# Which mutations suit an antibody Fv against a NadR/Ttd14 AAA domain-containing protein?

The target is a NadR/Ttd14 AAA domain-containing protein from Chloroflexota: MRPRKPVKQAQQEKCPLIAVVGPCAAGKSLLVQALRARGYNAREVAQEHSYVPTMWQRVTHPDLLIYLDVSWQVACRRRPTDAGANWWAELSRRLRHARRHAHLYIHTDGLTPQEVLDRTLDFLKETIP

The starting binder, numbered sequentially along its heavy and light chains, is: VH: EVQLVQSGAEVKKPGESLKISCKGSGYTFTSYEIGWVRQMPGKGLEWMGDIDPEFSIIYYSEKFKVQVTISADKSISTAYLQWSSLKASDTAMYYCAREFFLGFGVPEYWGQGTLVTVSS VL: DIVMTQTPLSLSVTPGQPASISCRSSQSYLSRYFDIFPHWYLQKPGQSPQLLIYETSNRAEGVPDRFSGSGSGTDFTLKISRVEAEDVGVYYCMQEGRPTITFGQGTKVEIK

The predicted pose of the binder on its target:
């Protein structure tokens, strides 16, 4: 009645690093603050301001990547600007690599910060034992 | 005016190499990704891959990853799709397309297509 | 990869009548953690594809208001309120989720 040799027991040695990326006005800072308050190792990365599409990966080397998205229309309402479609296209281009590698993607247009947090916590509970 | 102009139709034999082109004009070429889409005769659209021409970051469909090479020459605003050894099954229409915003792979502007015929 | 399944594959419509095309995604787990906002294209005979609807329900510039898109989760719909002769062609839904881009198999719309 002896169990088989267990799979490697590494879970308590280091908390997973969670990077949060997305365009301006997507709510990254609020989510990171809420996750940190709950003991998660979460970090905001300003990928939308970097010419290097892979900066999020090179700088943080995260275990999990969360992408918070927002439409141009909603972003403009949250933070009014004179910048047009070309500026938004540039932000989107800078974020394309991160979006394709995201483990969680949330489109925040119709969501409250609490709803974004609830979805994120559900994901993390299923992903981190 | 945004335009994507593709190279002309090709008739090739199995085993030959081929490089087809897509020249972008009317916009800043390096600011947008260019994707390639295959349409086999009488069939639907298939995404093959795309390229960020500023950084040469390339994403391939797993189906096409070992079959084609995607590249770009930003000095002449041109993207390329190439085969080292064509097969009869490569007979298809090939489109290039440019994304319009958010970097989500939403083609807005399409080239006219390049018909590639591969037959013995 | 996410498979996009269109129904019907072929549709014959009397001019002036409505038409409806369904598109369903294959992966509910990814849909739960990765929102899907499909796009719709029309390929008229002998032409390159053209964008009709982006992100589920937004009409592209110049697209008539008789075209509308809707849906959520895994089930999405393109509607044409009154089909006209110029609407003939093959309609594709498309998703640009991680890590790949996939098209539905297409719906051919013809006039009776």
């Amino acid at each position: 009645m002896r169990p088989r040799k267990p799979v490697k027991q590494a879970q308590q040695e280091k908390c997973p690093l969670i990077a949060v990326v997305g365009p301006c006005a997507a709510g990254k800072s609020l989510l990171v603050q809420a996750l940190r308050a709950r003991g998660y190792n979460a970090r905001e990365v300003a990928q939308e301001h970097s010419y290097v599409p892979t900066m999020w990966q090179r700088v943080t080397h995260p275990d999990l990547l969360i992408y918070l998205d927002v439409s141009w229309q909603v972003a403009c309402r949250r933070r009014p600007t004179d910048a047009g479609a070309n500026w938004w296209a540039e932000l989107s281009r800078r974020l394309r690599h991160a979006r394709r590698h995201a483990h969680l993607y949330i489109h925040t247009d119709g969501l409250t910060p609490q709803e974004v947090l609830d979805r994120t916590l559900d994901f993390l509970k299923e992903t981190i034992p | 005016e945004v335009q994507l102009v593709q190279s002309g139709a090709e008739v090739k034999k199995p085993g030959e190499s081929l490089k087809i082109s897509c020249k972008g004009s009317g916009y800043t070429f390096t600011s947008y990704e260019i994707g390639w889409v295959r349409q086999m005769p009488g069939k639907g659209l298939e995404w093959m891959g795309d390229i960020d021409p500023e950084f040469s970051i390339i994403y391939y469909s797993e189906k096409f990853k070992v079959q084609v090479t995607i590249s770009a020459d930003k000095s002449i605003s041109t993207a390329y799709l190439q085969w080292s050894s064509l097969k009869a099954s490569d007979t298809a229409m090939y489109y290039c397309a440019r994304e319009f915003f958010l970097g989500f792979g939403v083609p807005e502007y399409w080239g006219q297509g390049t018909l590639v015929t591969v037959s013995s | 990869d996410i498979v996009m399944t269109q129904t019907p594959l072929s549709l014959s419509v009397t001019p002036g009548q409505p038409a409806s095309i369904s598109c369903r995604s294959s992966q509910s787990y990814l849909s739960r953690y990765f929102d899907i906002f499909p796009h719709w294209y029309l390929q008229k005979p002998g032409q390159s594809p053209q964008l009709l609807i982006y992100e589920t329900s937004n009409r592209a510039e110049g697209v008539p208001d008789r075209f509308s898109g809707s849906g959520s989760g895994t089930d999405f719909t393109l509607k044409i309120s009154r089909v006209e002769a110029e609407d003939v062609g093959v309609y594709y839904c498309m998703q640009e989720g991680r890590p790949t881009i996939t098209f539905g198999q297409g719906t051919k719309v013809e006039i009776k």

Every structure and every effect on binding here is a computed prediction, with nothing measured.

## Mutant 1

Is binding weaker or stronger with heavy D50P and L102I plus light R32A and R98P? Weaker, by prediction, so the starting design remains the baseline.

The mutations remove the charges behind two salt bridges, heavy D50 to target R100 and light R32 to target E126. Proline also cannot replace light R98's hydrogen bond to the target's A102 backbone. The mutant has no reliable placement, and no single mutation can be blamed.

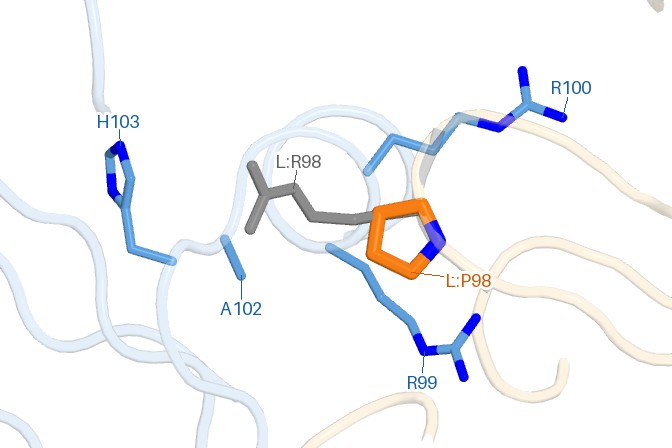
Light R98P is overlaid on the baseline pose near target R100 and A102, with the old side chain gray, the new one orange and target residues blue. Only one of the repeated predictions is pictured each time, with dashes for its possible hydrogen bonds; only those that persist from model to model count as bonds in the text.

## Mutant 2

Do heavy S31D and E33W plus light F34M leave binding unchanged? No, predicted binding goes down.

In the baseline, heavy S31 grazes target R93, heavy E33 forms a salt bridge with target R96, and light F34 rests against target Y105. Tryptophan may be too bulky beside that R96, or methionine a poor substitute for a ring, but the new contacts are too uncertain to tell.

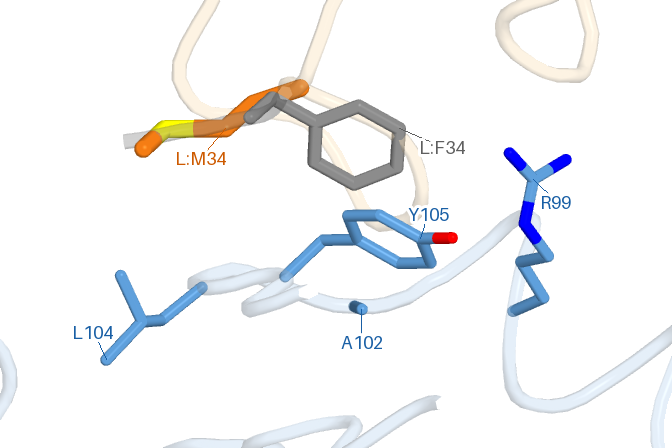
Light F34M is overlaid on the baseline pose near target A102 and Y105.

## Mutant 3

Is heavy D50Y a gain, a loss or neutral for binding? A predicted loss.

Heavy D50 pairs with the positive charge of target R100, whereas tyrosine is neutral and much larger. The mutant finds no dependable pose, which suggests that this position needs a small acidic side chain.

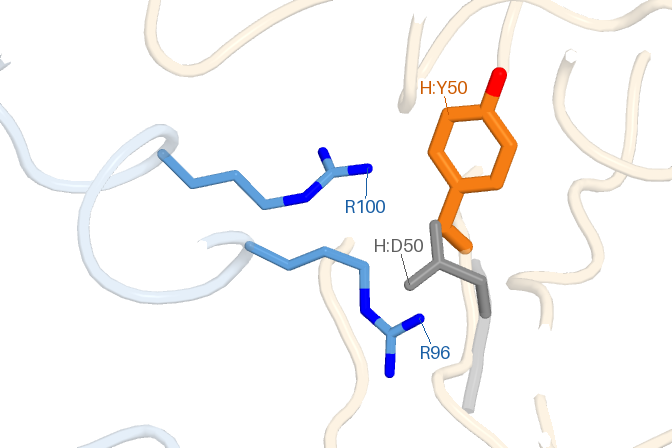
Heavy D50Y is shown with target R96 and R100.

## Mutant 4

What would you expect from heavy S31L? Expect stronger binding, probably. This mutant becomes the baseline.

Serine only brushes target R93, while leucine packs against it, plausibly using the nonpolar stretch of the arginine side chain. Elsewhere, light D35 gains contact with target H107, and light E96 loses its backbone hydrogen bond to target R99.

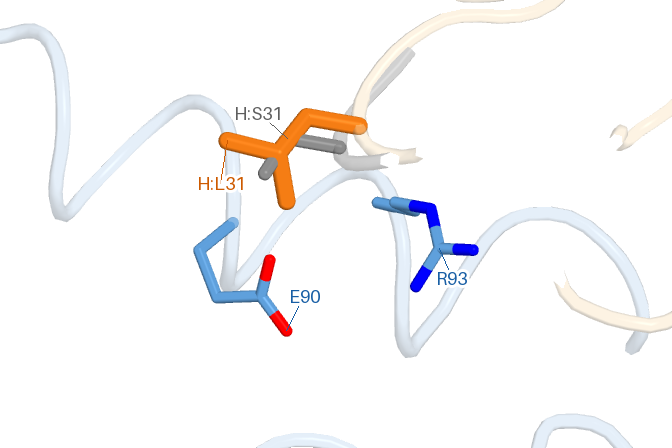
Heavy S31L is shown with target E90 and R93.

## Mutant 5

Is binding weaker or stronger with light R32F, Y33L and F34M? Far weaker, by prediction.

In the baseline's CDR-L1, R32 and Y33 make a salt bridge and a hydrogen bond, respectively, with target E126. Light Y33 also lies against target L104 and F123, and light F34 against target A102, H103 and Y105. The mutant cannot be placed reliably, perhaps because its nonpolar replacements offer neither those polar bonds nor the same shapes.

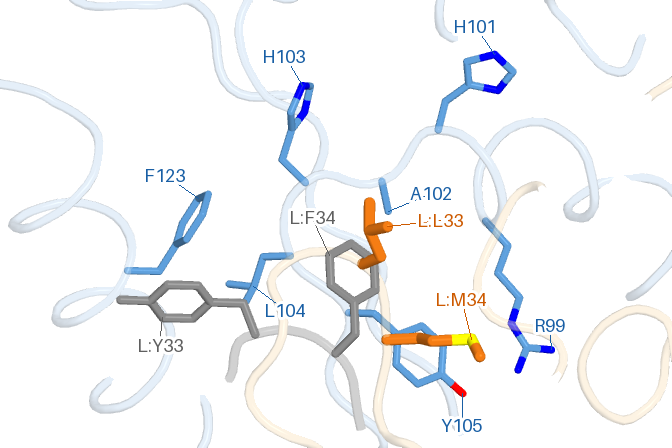
Light Y33L and F34M are overlaid on the baseline pose near target L104, Y105 and F123.

## Mutant 6

Do heavy E54G and light N58K leave binding unchanged? Yes, predicted binding is about the same, and neither is kept.

Neither original residue holds a steady contact, which may explain the tolerance. The glycine just grazes target R93, and the lysine finds no lasting partner. Heavy L31, Y32 and F101 gain packing on target E90, A89 and W72, respectively, without evident benefit.

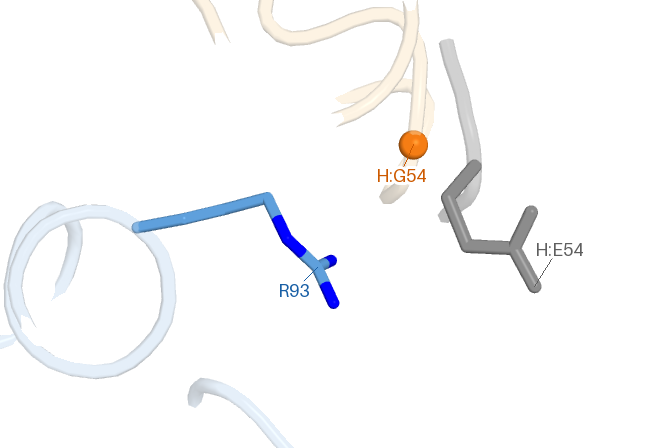
Heavy E54G is shown with target R93.

## Mutant 7

Are light F34W, A60L and P99T a gain, a loss or neutral? A predicted gain, and all three join the baseline.

Light W34 keeps the contacts with target A102 and Y105 and trades H103 for R99. Light position 60 still lacks a steady contact, and light position 99 still only brushes target R100. Heavy F104 gains packing on target R96, as does light D35 on target I106. The larger ring is a plausible cause, though it is not tested alone.

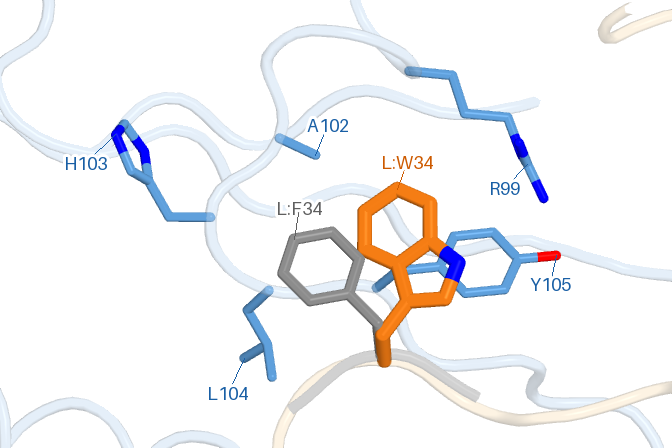
Light F34W is shown with target R99, A102 and Y105.

## Mutant 8

What would you expect from heavy F55D with light R32K and P38A? Expect much weaker binding, most likely.

Heavy F55 in CDR-H2 covers target P53, a nonpolar surface that should suit aspartate poorly. Light R32K preserves the charge facing target E126, while light P38 has no steady contact but may shape CDR-L1. No trustworthy pose emerges to separate these effects.

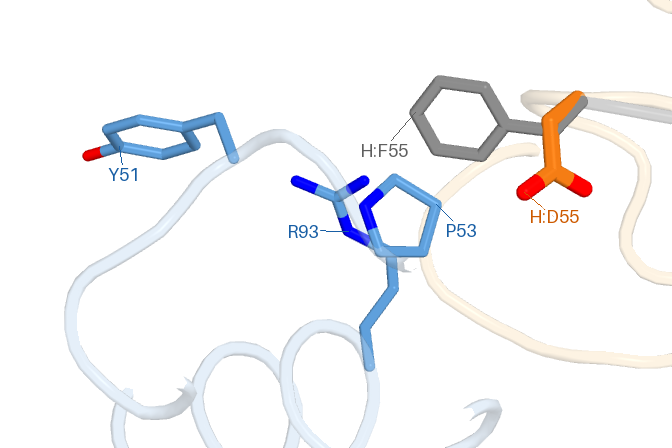
Heavy F55D is overlaid on the baseline pose near target Y51 and P53.

## Mutant 9

Is binding weaker or stronger with heavy L31D plus light W34L, Y54A and R98P? It is predicted to be far weaker.

In this baseline, heavy L31 sits against target A89 and E90. Light Y54, in the framework, hydrogen-bonds to target Q73, and light R98 to the target backbone at H101 and A102. Losing these side chains along with the ring of light W34 probably undermines several patches at once, and the mutant's position is uncertain.

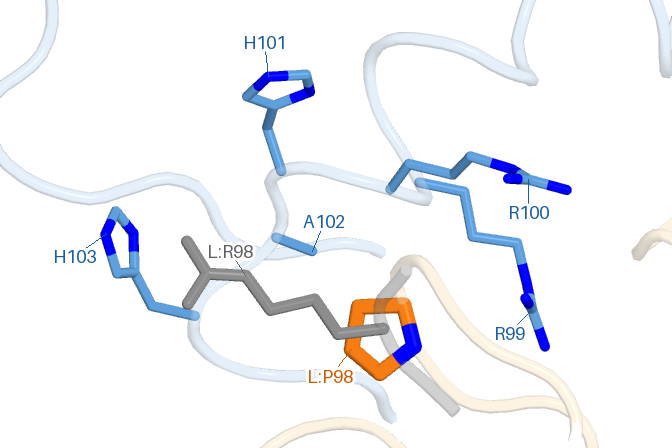
Light R98P is overlaid on the baseline pose near target H101 and A102.

## Mutant 10

Does light E96Q leave binding unchanged? Yes, roughly, in the prediction, and the baseline stays.

This CDR-L3 glutamate packs against target R99 and forms a salt bridge with it. Glutamine keeps the packing without the charge, so that bridge appears dispensable.

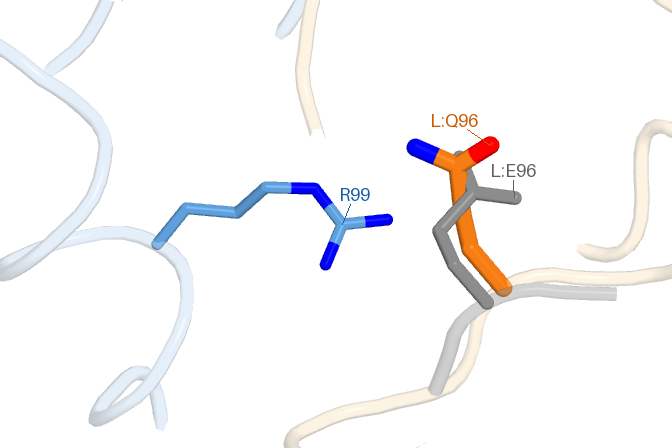
Light E96Q is shown with target R99.

## Mutant 11

Are light Y33V and W34E a gain, a loss or neutral? A large predicted loss.

Light Y33 packs against target L104 and F123, hydrogen-bonds to E126 and pairs backbones with Y105. Light W34 covers target R99, A102 and Y105. The mutant has no convincing pose, suggesting that a short branched side chain and an acid cannot replace these two broad rings.

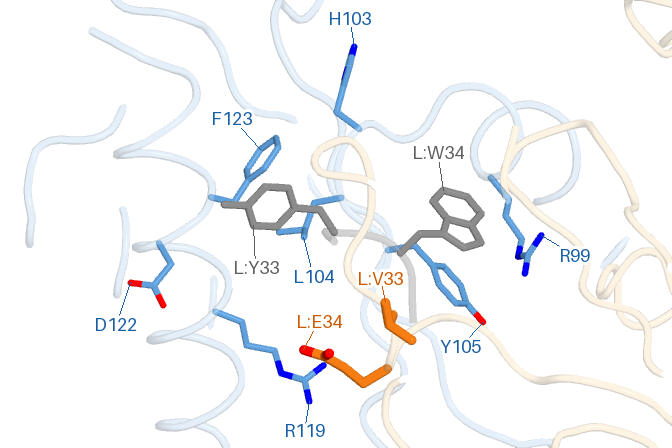
Light Y33V and W34E are overlaid on the baseline pose near target R99, L104, Y105 and F123.

## Mutant 12

What would you expect from heavy Y59A with light L30F, Y54N and R98L? Expect far weaker binding, probably.

Alanine removes the heavy Y59 ring that lies against target R100 and H101. Light Y54's hydrogen bond to target Q73 is put at risk, and leucine cannot make light R98's bonds to the target backbone. Light L30 has no steady contact to lose. With the new pose unresolved, each mutation's share is unknown.

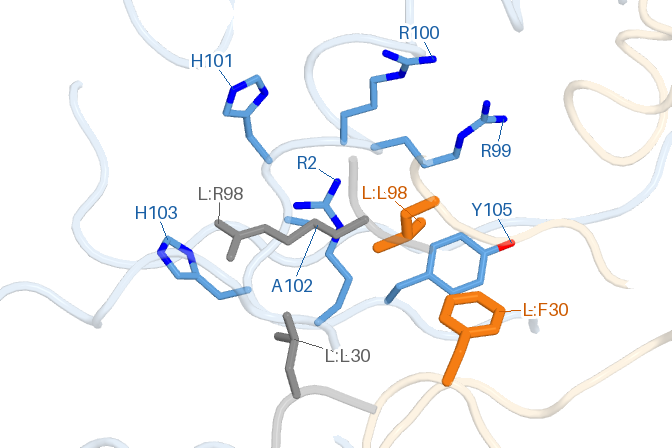
Light R98L and L30F are shown with target R100, H101, A102 and H103.

## Mutant 13

Is binding weaker or stronger with heavy D52I and light D35N? Much weaker, as computed.

Heavy D52 forms a salt bridge with target R96. Light D35 forms another with target R119 and hydrogen-bonds to the target backbone at Y105 and H107. Asparagine keeps roughly the same shape, but both mutations erase a negative charge. Either loss might explain why no reliable pose emerges.

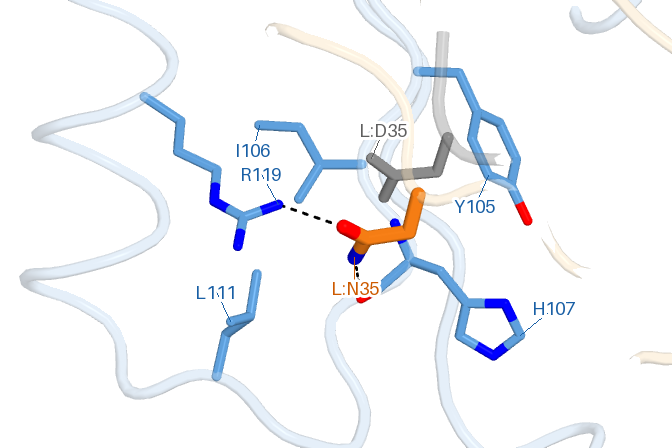
Light D35N is shown with target Y105, I106, H107 and R119.

## Mutant 14

Do heavy E33A and F101V plus light R32K and E96Q leave binding unchanged? No, predicted binding goes up, and all four enter the baseline.

Heavy A33 still touches target R96 but gives up salt bridges to R96 and R100. In CDR-H3, V101 contacts target A85 and A89, where phenylalanine meets W72, A85 and W88. Light K32 keeps the bridge to target E126, and light Q96 only skims target R99 and R100. The contacts do not readily explain the gain, though smaller side chains may ease the fit.

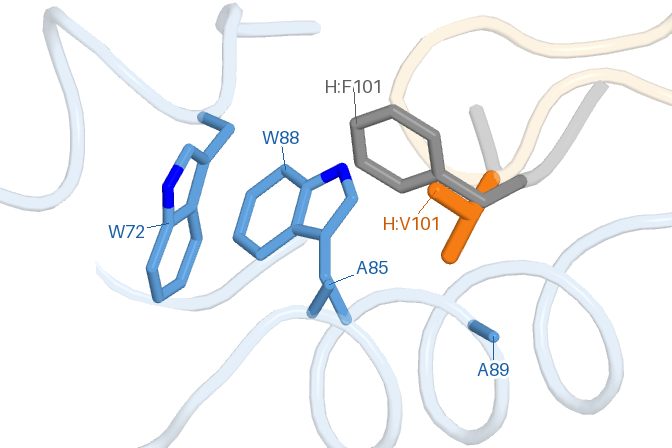
Heavy F101V is shown with target W72, A85, W88 and A89.

## Mutant 15

Are heavy L102G and light G97L a gain, a loss or neutral? A predicted gain, and both are kept.

Heavy L102 packs against target W72, whereas glycine only brushes W72 and W88. Neighbouring heavy V101 now packs against both tryptophans and hydrogen-bonds through its backbone to W88. Light position 97 loses a faint contact with target R99, and heavy L31 loses its packing on target R93. Glycine may let CDR-H3 settle closer, but neither mutation is tested alone.

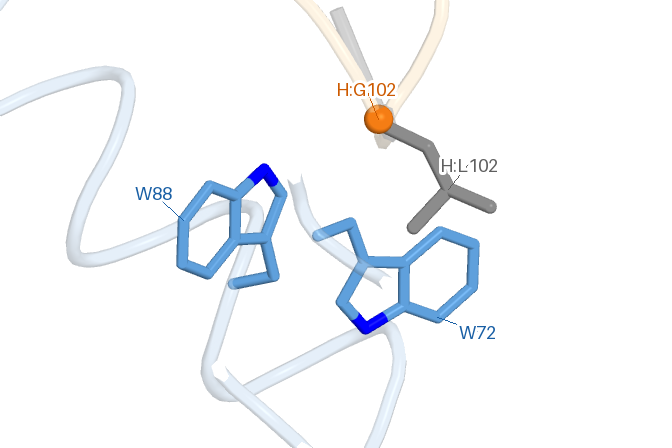
Heavy L102G is shown with target W72 and W88.

## What does this target want from a binder?

The best design is mutant 15, predicted to bind far better than the start, with a confidently modelled interface. It carries heavy S31L, E33A, F101V and L102G, and light R32K, F34W, A60L, E96Q, G97L and P99T.

Its sequence is: VH: EVQLVQSGAEVKKPGESLKISCKGSGYTFTLYAIGWVRQMPGKGLEWMGDIDPEFSIIYYSEKFKVQVTISADKSISTAYLQWSSLKASDTAMYYCAREFVGGFGVPEYWGQGTLVTVSS VL: DIVMTQTPLSLSVTPGQPASISCRSSQSYLSKYWDIFPHWYLQKPGQSPQLLIYETSNRLEGVPDRFSGSGSGTDFTLKISRVEAEDVGVYYCMQQLRTTITFGQGTKVEIK

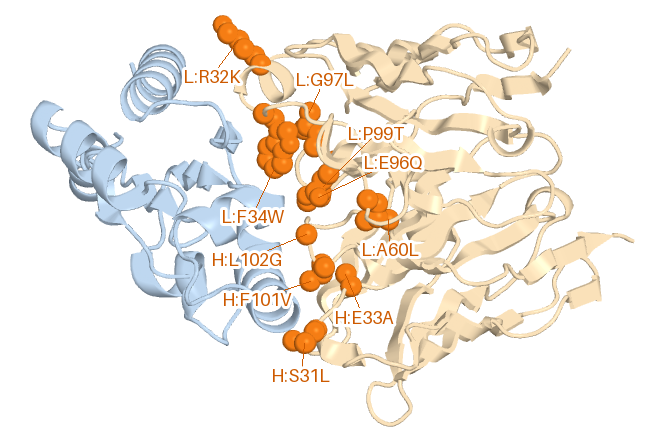
The final complex shows the target in pale blue and the binder in pale orange, with side chains that differ from the start as orange spheres.

On the light chain, the predictions favor a CDR-L1 that pairs with the target strand around Y105. They prefer a positive charge at light 32 for target E126, aromatic rings at light 33 and 34, and aspartate at light 35 for target R119. Light R98 adds a hydrogen bond to the target's A102 backbone.

On the heavy chain, they favor aspartates at 50 and 52, facing target R100 and R96. Leucine suits heavy 31, and rings at heavy 55 and 59 cover target Y51 and P53, and R100 and H101, respectively. Smaller residues fit at heavy 33, 101 and 102, the latter two beside target W72 and W88.

The predictions argue against stripping the rings at light 33 and 34, neutralizing those aspartates, replacing light R98, or putting acids at heavy 31, heavy 55 or light 34. Most of these warnings rest on combined mutations. Not every salt bridge needs saving, since those of heavy E33 and light E96 appear expendable.